Scientist: A phenylalanine sits close to a pair of tyrosines in a loop of our target, a DUF1499 domain-containing protein from Gammaproteobacteria. A helical minibinder of 70 residues is modelled against that site.

The target sequence is: MQADSDELPCPESPNCVSSLVSGKQNISPLYFNDTDNSQIKERLVNTLQSWPNAEVISSNEQVVITVFTTPWLKFKDDLILIIRPDGRVDVRSSSRIGYYDFGANRRRVELLRATLTPVQ

The starting binder is: MNVKELEKYEEPLEEASRAMAADLEDPSAYEEFKRLLRERLLRSGAKTPIEVYRVMNKVAAEFLRSREAQ

In silico complex, binder last:
Amino acid sequence: MQADSDELPCPESPNCVSSLVSGKQNISPLYFNDTDNSQIKERLVNTLQSWPNAEVISSNEQVVITVFTTPWLKFKDDLILIIRPDGRVDVRSSSRIGYYDFGANRRRVELLRATLTPVQ
Amino acid sequence: MNVKELEKYEEPLEEASRAMAADLEDPSAYEEFKRLLRERLLRSGAKTPIEVYRVMNKVAAEFLRSREAQ
């Protein structure tokens, strides 16, 4: 994974969503009220660690990387979060195998958003 | 597989079809894709969940390519 030159690209296959690509694979970034990257990282990691089948494999104040294992077929999906100074978190969720993910990657990001940025 | 065996996959088929219609922003794709999935699975020898997933993924690839050709 590369932070500066390859932000968060998606392959052409429809098993990837990213806040930094345009078109059908686009998904909104997460937004936090906090501006402290350490606090944002802690909230992301604590939430992800509480989810079944999620393993945070790397984290720091700028990047959090999580691997998901699907419950039945044990496929691996990758979730990469880039924490920006203004409380924006750019995201990519992608499947390692297959062609179409049947919406799994988008649903995962939307669940994370809903969990961490509750209405008012 | 036969119709009785296919019943076990009703929820995955509906979920996949909703996802396809949403991704294409085309509600009519829901029934079209669901019908194609059912037809292909009934003609397939798929029996296990991984085999069903593979058939569904192949159908999805074909469906998406056919819609891009228009």
């Amino acid at each position: 994974m590369q932070a500066d030159s390859d932000e968060l690209p998606c392959p052409e296959s429809p098993n990837c969503v990213s806040s930094l690509v345009s078109g059908k694979q686009n998904i909104s970034p997460l937004y936090f009220n906090d501006t402290d990257n350490s606090q944002i990282k802690e909230r992301l990691v604590n939430t992800l660690q509480s989810w079944p089948n999620a393993e945070v494999i790397s984290s720091n104040e700028q990047v959090v990387i999580t691997v998901f294992t699907t419950p039945w077929l044990k496929f691996k999906d990758d979730l990469i979060l880039i924490i920006r100074p203004d409380g924006r978190v750019d995201v990519r969720s992608s499947s390692r195998i297959g062609y179409y993910d049947f919406g799994a990657n988008r649903r995962r990001v939307e669940l994370l958003r809903a969990t961490l940025t509750p209405v008012q | 597989m036969n119709v009785k065996e296919l019943e076990k996959y009703e929820e995955p088929l509906e979920e996949a079809s909703r996802a396809m219609a949403a991704d294409l922003e085309d509600p009519s794709a829901y029934e079209e894709f669901k019908r194609l999935l059912r037809e292909r699975l009934l003609r397939s020898g798929a029996k296990t969940p991984i085999e069903v997933y593979r058939v569904m993924n192949k159908v999805a690839a074909e469906f998406l390519r056919s819609r891009e050709a228009q």

How do they meet?

Colleague: That phenylalanine is the target's F102, and binder residues A16, A19, F33, Y53, M56 and A60 gather around it. Binder helix 1 also reaches the target's Y100 and R107, while helix 3 lies along L73, F75, Y99 and Y100. Every verdict on binding, like every structure, comes from prediction rather than measurement. Each candidate is compared with the parent, the best design so far.

Scientist: What does P49K do in binder helix 3?

Colleague: It is predicted to boost binding, and it joins the parent. Proline only grazes the target's L73, whereas lysine lies against both W72 and L73, and binder Y9 now meets W72 too. Lysine's long hydrocarbon stem probably suits this greasy patch.

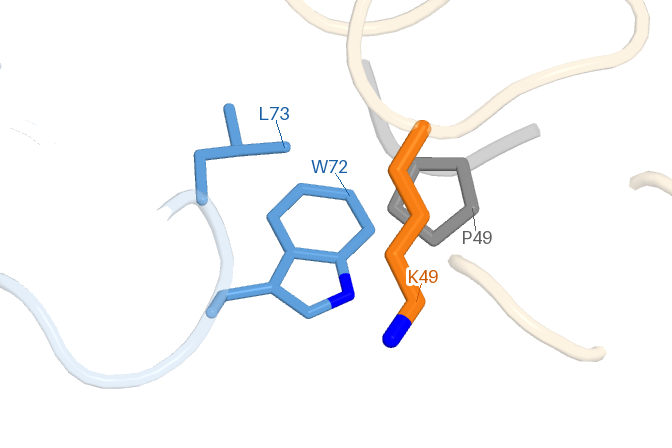
P49K beside target W72 and L73, with the old side chain in gray, the new one in orange and target residues in blue. Dashes in these pictures mark polar contacts in a single prediction; the text goes by what most predictions agree on, which may be fewer bonds.

Scientist: And A16P, in helix 1?

Colleague: This candidate is predicted to bind more weakly. Alanine rests on the target's F102, but with proline there is no reliable placement of the binder to inspect. Proline lacks a backbone amide hydrogen and may distort the helix.

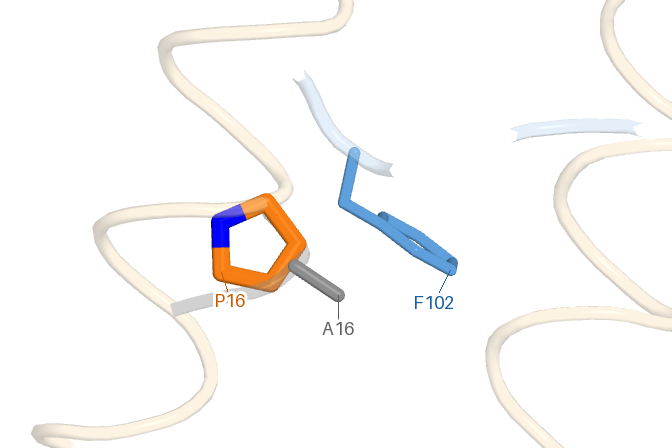
A16P with target F102.

Scientist: How does N57S fare in helix 3?

Colleague: It is predicted to destabilize the complex. Asparagine hydrogen-bonds to the backbone of target Y99 and Y100 and leans on Y99. Serine merely brushes the loop, so it seems too short to make those bonds.

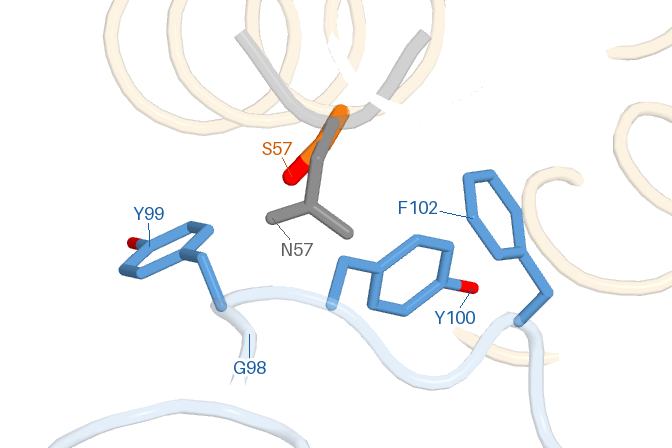
N57S beside target G98, Y99, Y100 and F102.

Scientist: What about A16L?

Colleague: Leucine is predicted to diminish binding. It touches target F102 as alanine does, but binder K49 loses its packing against target W72. The extra bulk may shift how the binder sits, at a cost elsewhere.

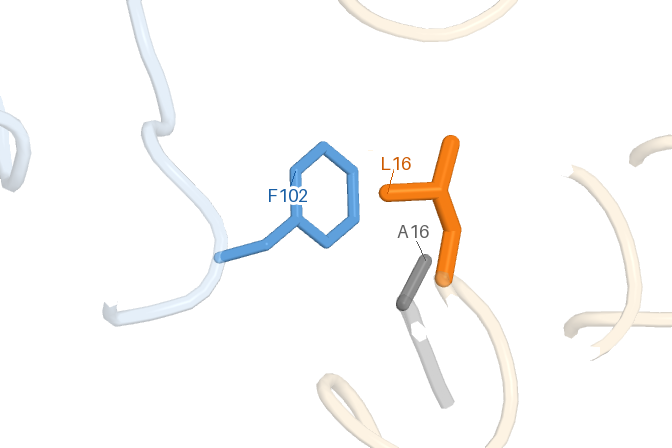
A16L next to target F102.

Scientist: What happens with Y53M, in helix 3?

Colleague: The candidate is predicted to bind more weakly. Tyrosine covers target L73 and F75, and the methionine version has no dependable bound arrangement. A flexible chain may be a poor replacement for a broad, rigid ring on that surface.

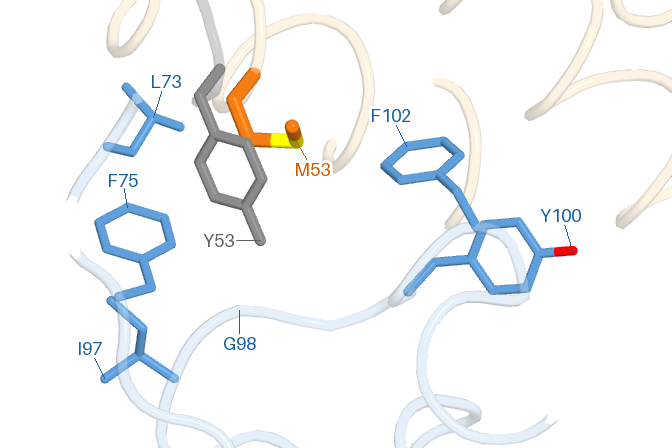
Y53M among target L73, F75, Y100 and F102.

Scientist: And R65K, toward the end of that helix?

Colleague: Predicted binding is essentially unchanged, so the parent keeps arginine. Neither side chain holds a lasting contact with the target, and both are positive.

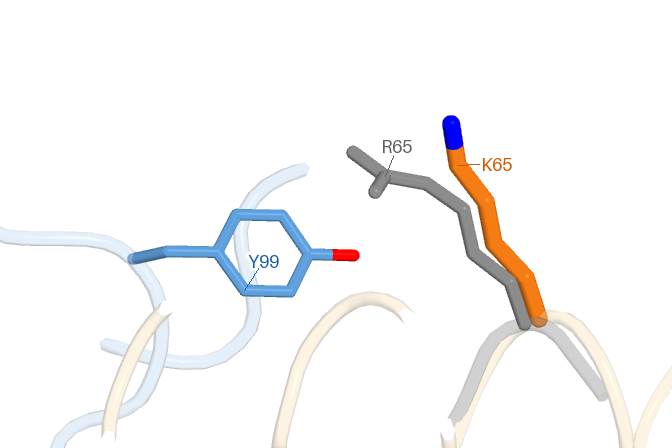
R65K with target Y99.

Scientist: What does N57W do?

Colleague: Tryptophan is predicted to destabilize the complex, and the binder's position becomes uncertain. The bulky ring probably cannot fit where asparagine's small amide bonds to the backbone of target Y99 and Y100.

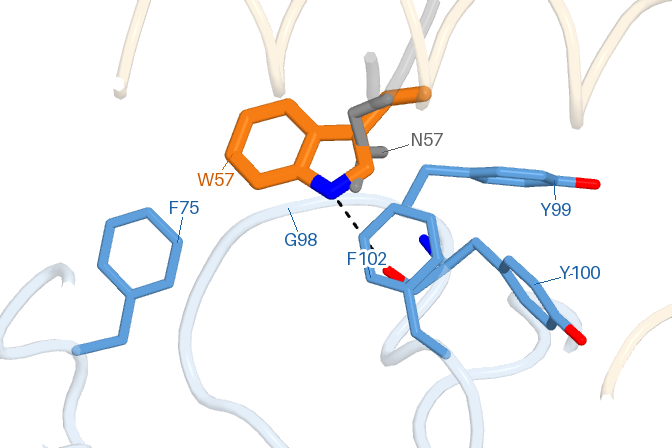
N57W among target F75, Y99, Y100 and F102.

Scientist: How about A16E?

Colleague: It is predicted to diminish binding sharply. No trustworthy structure emerges, but putting a charge where alanine meets target F102 would plausibly be costly. Alongside proline and leucine, this suggests that the position suits a small, nonpolar residue that favors a helix.

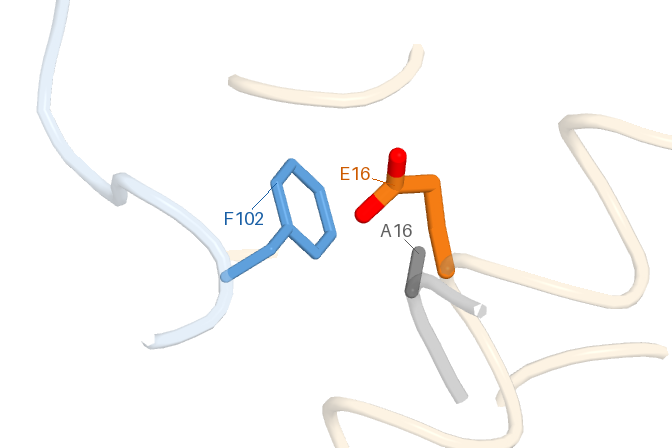
A16E beside target F102.

Scientist: What comes of L64Y, in helix 3?

Colleague: It is predicted to bind about as well as the parent, so leucine stays. Leucine touches target Y100, while tyrosine meets P14 and Y99 instead. Binder R65 picks up target Y99, binder I50 trades F75 for L73, and binder P12 leaves W72. The gains and losses may cancel.

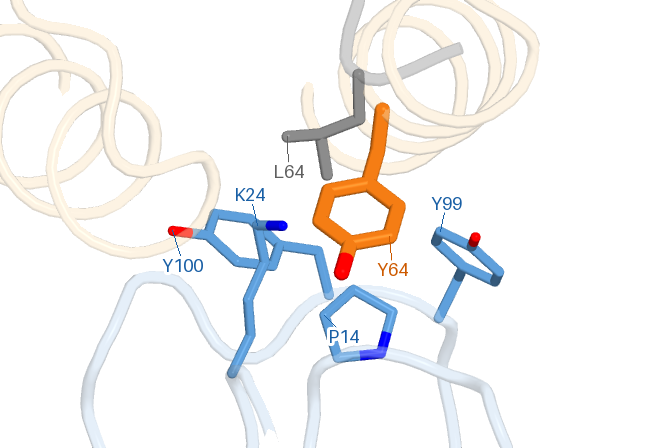
L64Y with target P14, K24, Y99 and Y100.

Scientist: And P12R, in helix 1?

Colleague: This substitution is predicted to stabilize the complex and is carried forward. Both residues rest against target W72, but binder K49 now adds a hydrogen bond to the W72 backbone. A small adjustment around that tryptophan may explain the benefit.

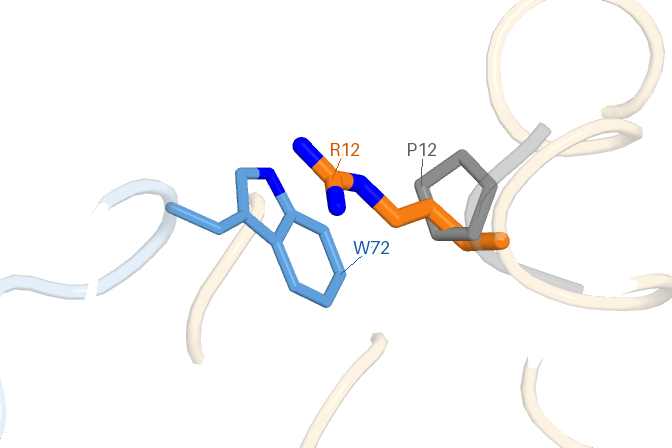
P12R next to target W72.

Scientist: What does M20W do, further along helix 1?

Colleague: The candidate is predicted to bind far more weakly. Tryptophan touches target Y100, as methionine does, but binder A19 loses its backbone hydrogen bond to Y100 and binder D23 stops packing there. The bond from binder K49 to target W72 also goes. The large ring seems to displace its neighbors.

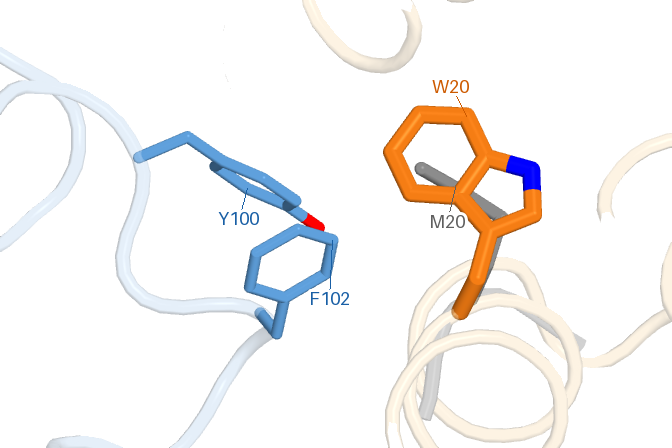
M20W with target Y100 and F102, the old binder superimposed on the new pose.

Scientist: What about D23N, in the same helix?

Colleague: It is predicted to destabilize the complex severely. Aspartate hydrogen-bonds to target Y100 and lies against it, whereas asparagine hardly reaches it. They are nearly the same size, so the charged carboxylate, a stronger hydrogen-bond acceptor, is probably what matters.

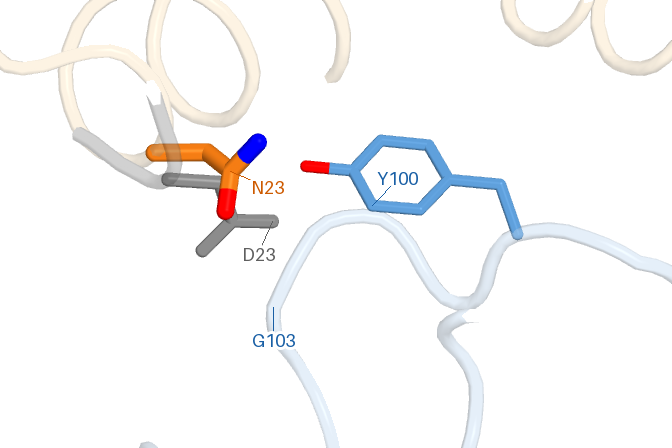
D23N beside target Y100 and G103.

Scientist: How does N57Q fare?

Colleague: With glutamine the binder is predicted to bind more tightly, and this becomes the parent. The bonds to the backbone of target Y99 and Y100 persist, although hydrogen bonds from binder A19 to Y100 and binder K49 to W72 drop out. The contacts don't explain the gain; perhaps the longer amide reaches the loop more comfortably.

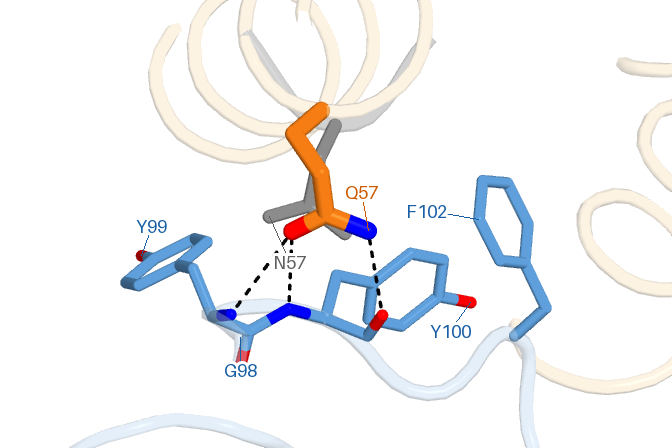
N57Q among target G98, Y99, Y100 and F102.

Scientist: What happens with E15Q/A22L/L64F, spanning helices 1 and 3?

Colleague: Together they are predicted to boost binding, and all three are kept. In the parent, E15 and A22 have no persistent partner. Now Q15 hydrogen-bonds to target R107 and rests on it, and L22 lies against target R106. F64 retains leucine's contact with target Y100 and adds P14 and Y99. The backbones of binder A19 and M20 also gain bonds to Y100, though binder D23 comes near the similarly negative target D101. No single substitution can be given the credit.

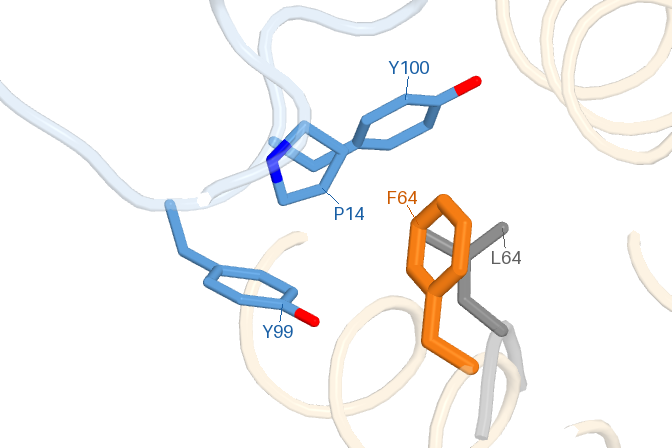
L64F with target P14, Y99 and Y100.

Scientist: And I50L, in helix 3?

Colleague: It leaves predicted binding about level, and isoleucine remains. Isoleucine skims target L73 and F75, and leucine skims only L73, so there is probably little at stake in this exchange.

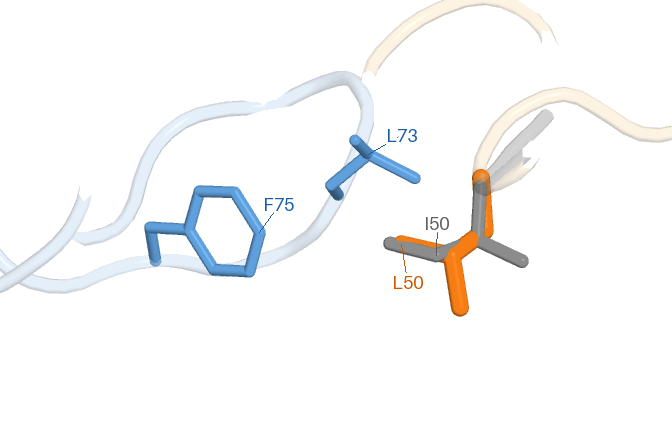
I50L beside target L73 and F75.

Scientist: What does F64Q do?

Colleague: Glutamine is predicted to diminish binding greatly. It offers a hydrogen bond to target Y99 in place of the ring's packing across P14, Y99 and Y100. Binder D23 settles against Y100 and escapes D101 but loses its salt bridge to target R106, and binder Q57 comes off target F102. A polar bond apparently cannot replace that nonpolar cover.

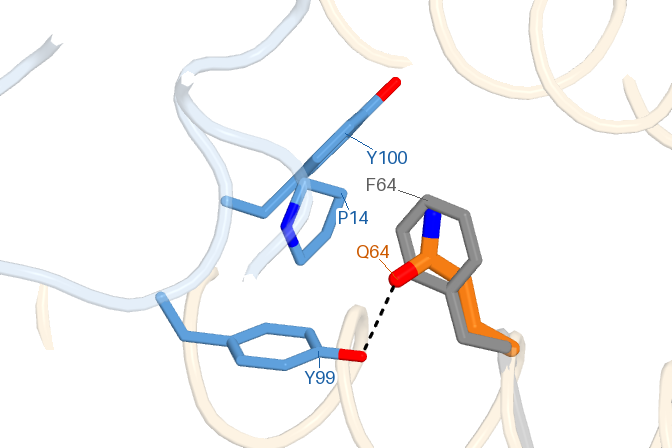
F64Q next to target P14, Y99 and Y100.

Scientist: How about R12F?

Colleague: The complex is predicted to be about as stable, so arginine stays. Arginine lies on target W72, while phenylalanine turns to F102. Binder E25 and I50 gain contacts with target K24 and L73, respectively, but binder A19 leaves F102, and binder V52 and Y53 leave W72. Since such different residues perform alike, the earlier gain here may owe more to removing proline than to adding arginine.

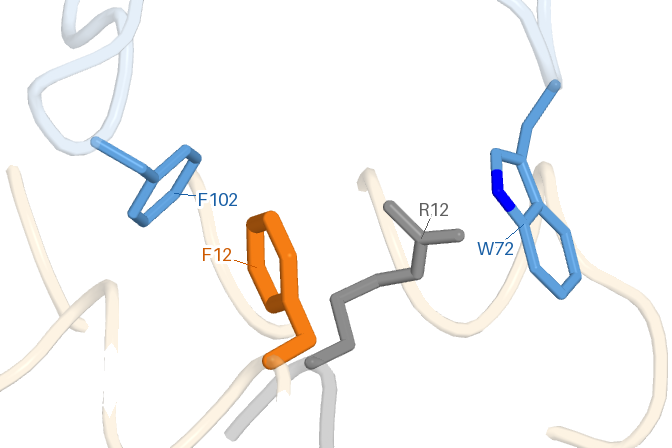
R12F with target W72 and F102.

Scientist: What comes of A19F/L22W/D23E, all in helix 1?

Colleague: This candidate is predicted to bind much more weakly. F19 touches target Y100 and F102 but lacks alanine's backbone bond to Y100. W22 meets target R106 as leucine does, and E23 still bonds to Y100 but has no salt bridge to R106. Binder M20 also loses its backbone bond to Y100, while binder Y53 and Q57 part from target W72 and F102, respectively. Three larger side chains may crowd the interface, though their effects cannot be separated.

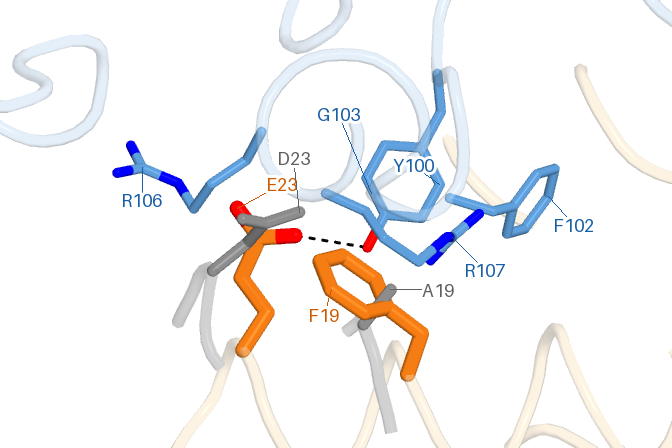
A19F and D23E among target Y100, F102, R106 and R107.

Scientist: And Q57M?

Colleague: Methionine is predicted to destabilize the complex badly, leaving no convincing bound structure. Glutamine bonds to the backbone of target Y99 and Y100 and touches F102. Methionine has similar length but no amide, which points to those hydrogen bonds as the important feature.

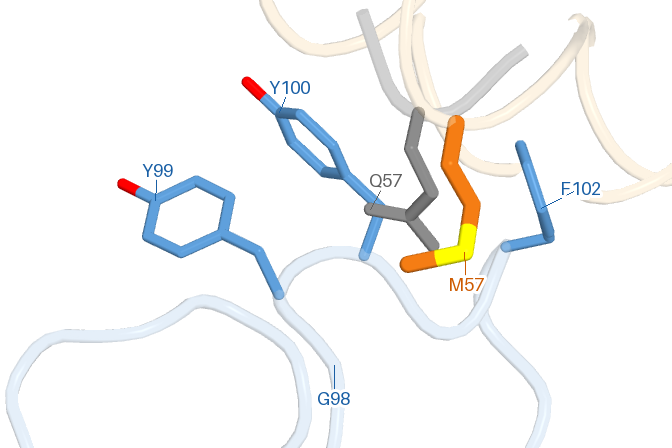
Q57M beside target G98, Y99, Y100 and F102.

Scientist: Which design comes out best overall?

Colleague: The one carrying P12R/E15Q/A22L/P49K/N57Q/L64F. It is predicted to bind far more tightly than the starting binder, and its interface is modelled with confidence.

Its sequence is: MNVKELEKYEERLEQASRAMALDLEDPSAYEEFKRLLRERLLRSGAKTKIEVYRVMQKVAAEFFRSREAQ

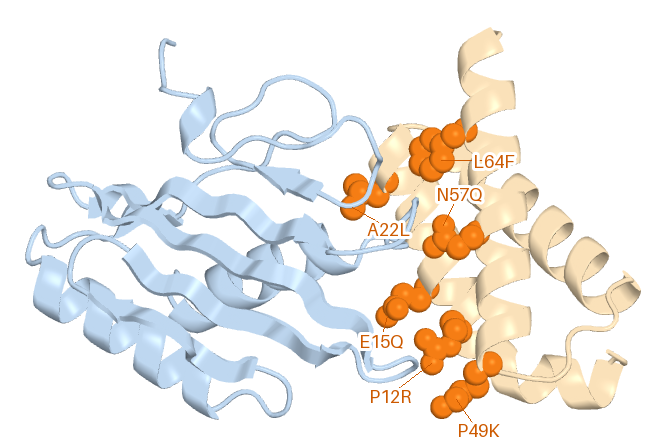
The whole final complex, with the target in pale blue, the binder in pale orange and side chains that differ from the start as orange spheres.

Scientist: So what does this target want from a binder?

Colleague: The predictions favor precise polar contacts with the target loop from Y99 to F102, surrounded by close nonpolar packing. Binder position 57 does best with an amide that reaches the loop's backbone, glutamine ahead of asparagine. Position 23 favors aspartate, which engages target Y100 and R106. Alanine at 16 suits F102, and methionine at 20 suits Y100. Position 64 favors a large, mostly nonpolar side chain, with phenylalanine spanning target P14, Y99 and Y100.

On the target's W72, L73 and F75 patch, the predictions favor tyrosine at binder position 53, lysine at 49, and arginine or phenylalanine over proline at 12. Binder Q15 and L22 extend the interface to the target's arginines, though their benefit is seen only together with F64.

They disfavor proline, bulk or charge at binder position 16, tryptophan at 20, and enlarging 19, 22 and 23 at once. They also argue against giving up the charge at 23, the ring at 53, the amide at 57 or the nonpolar surface at 64.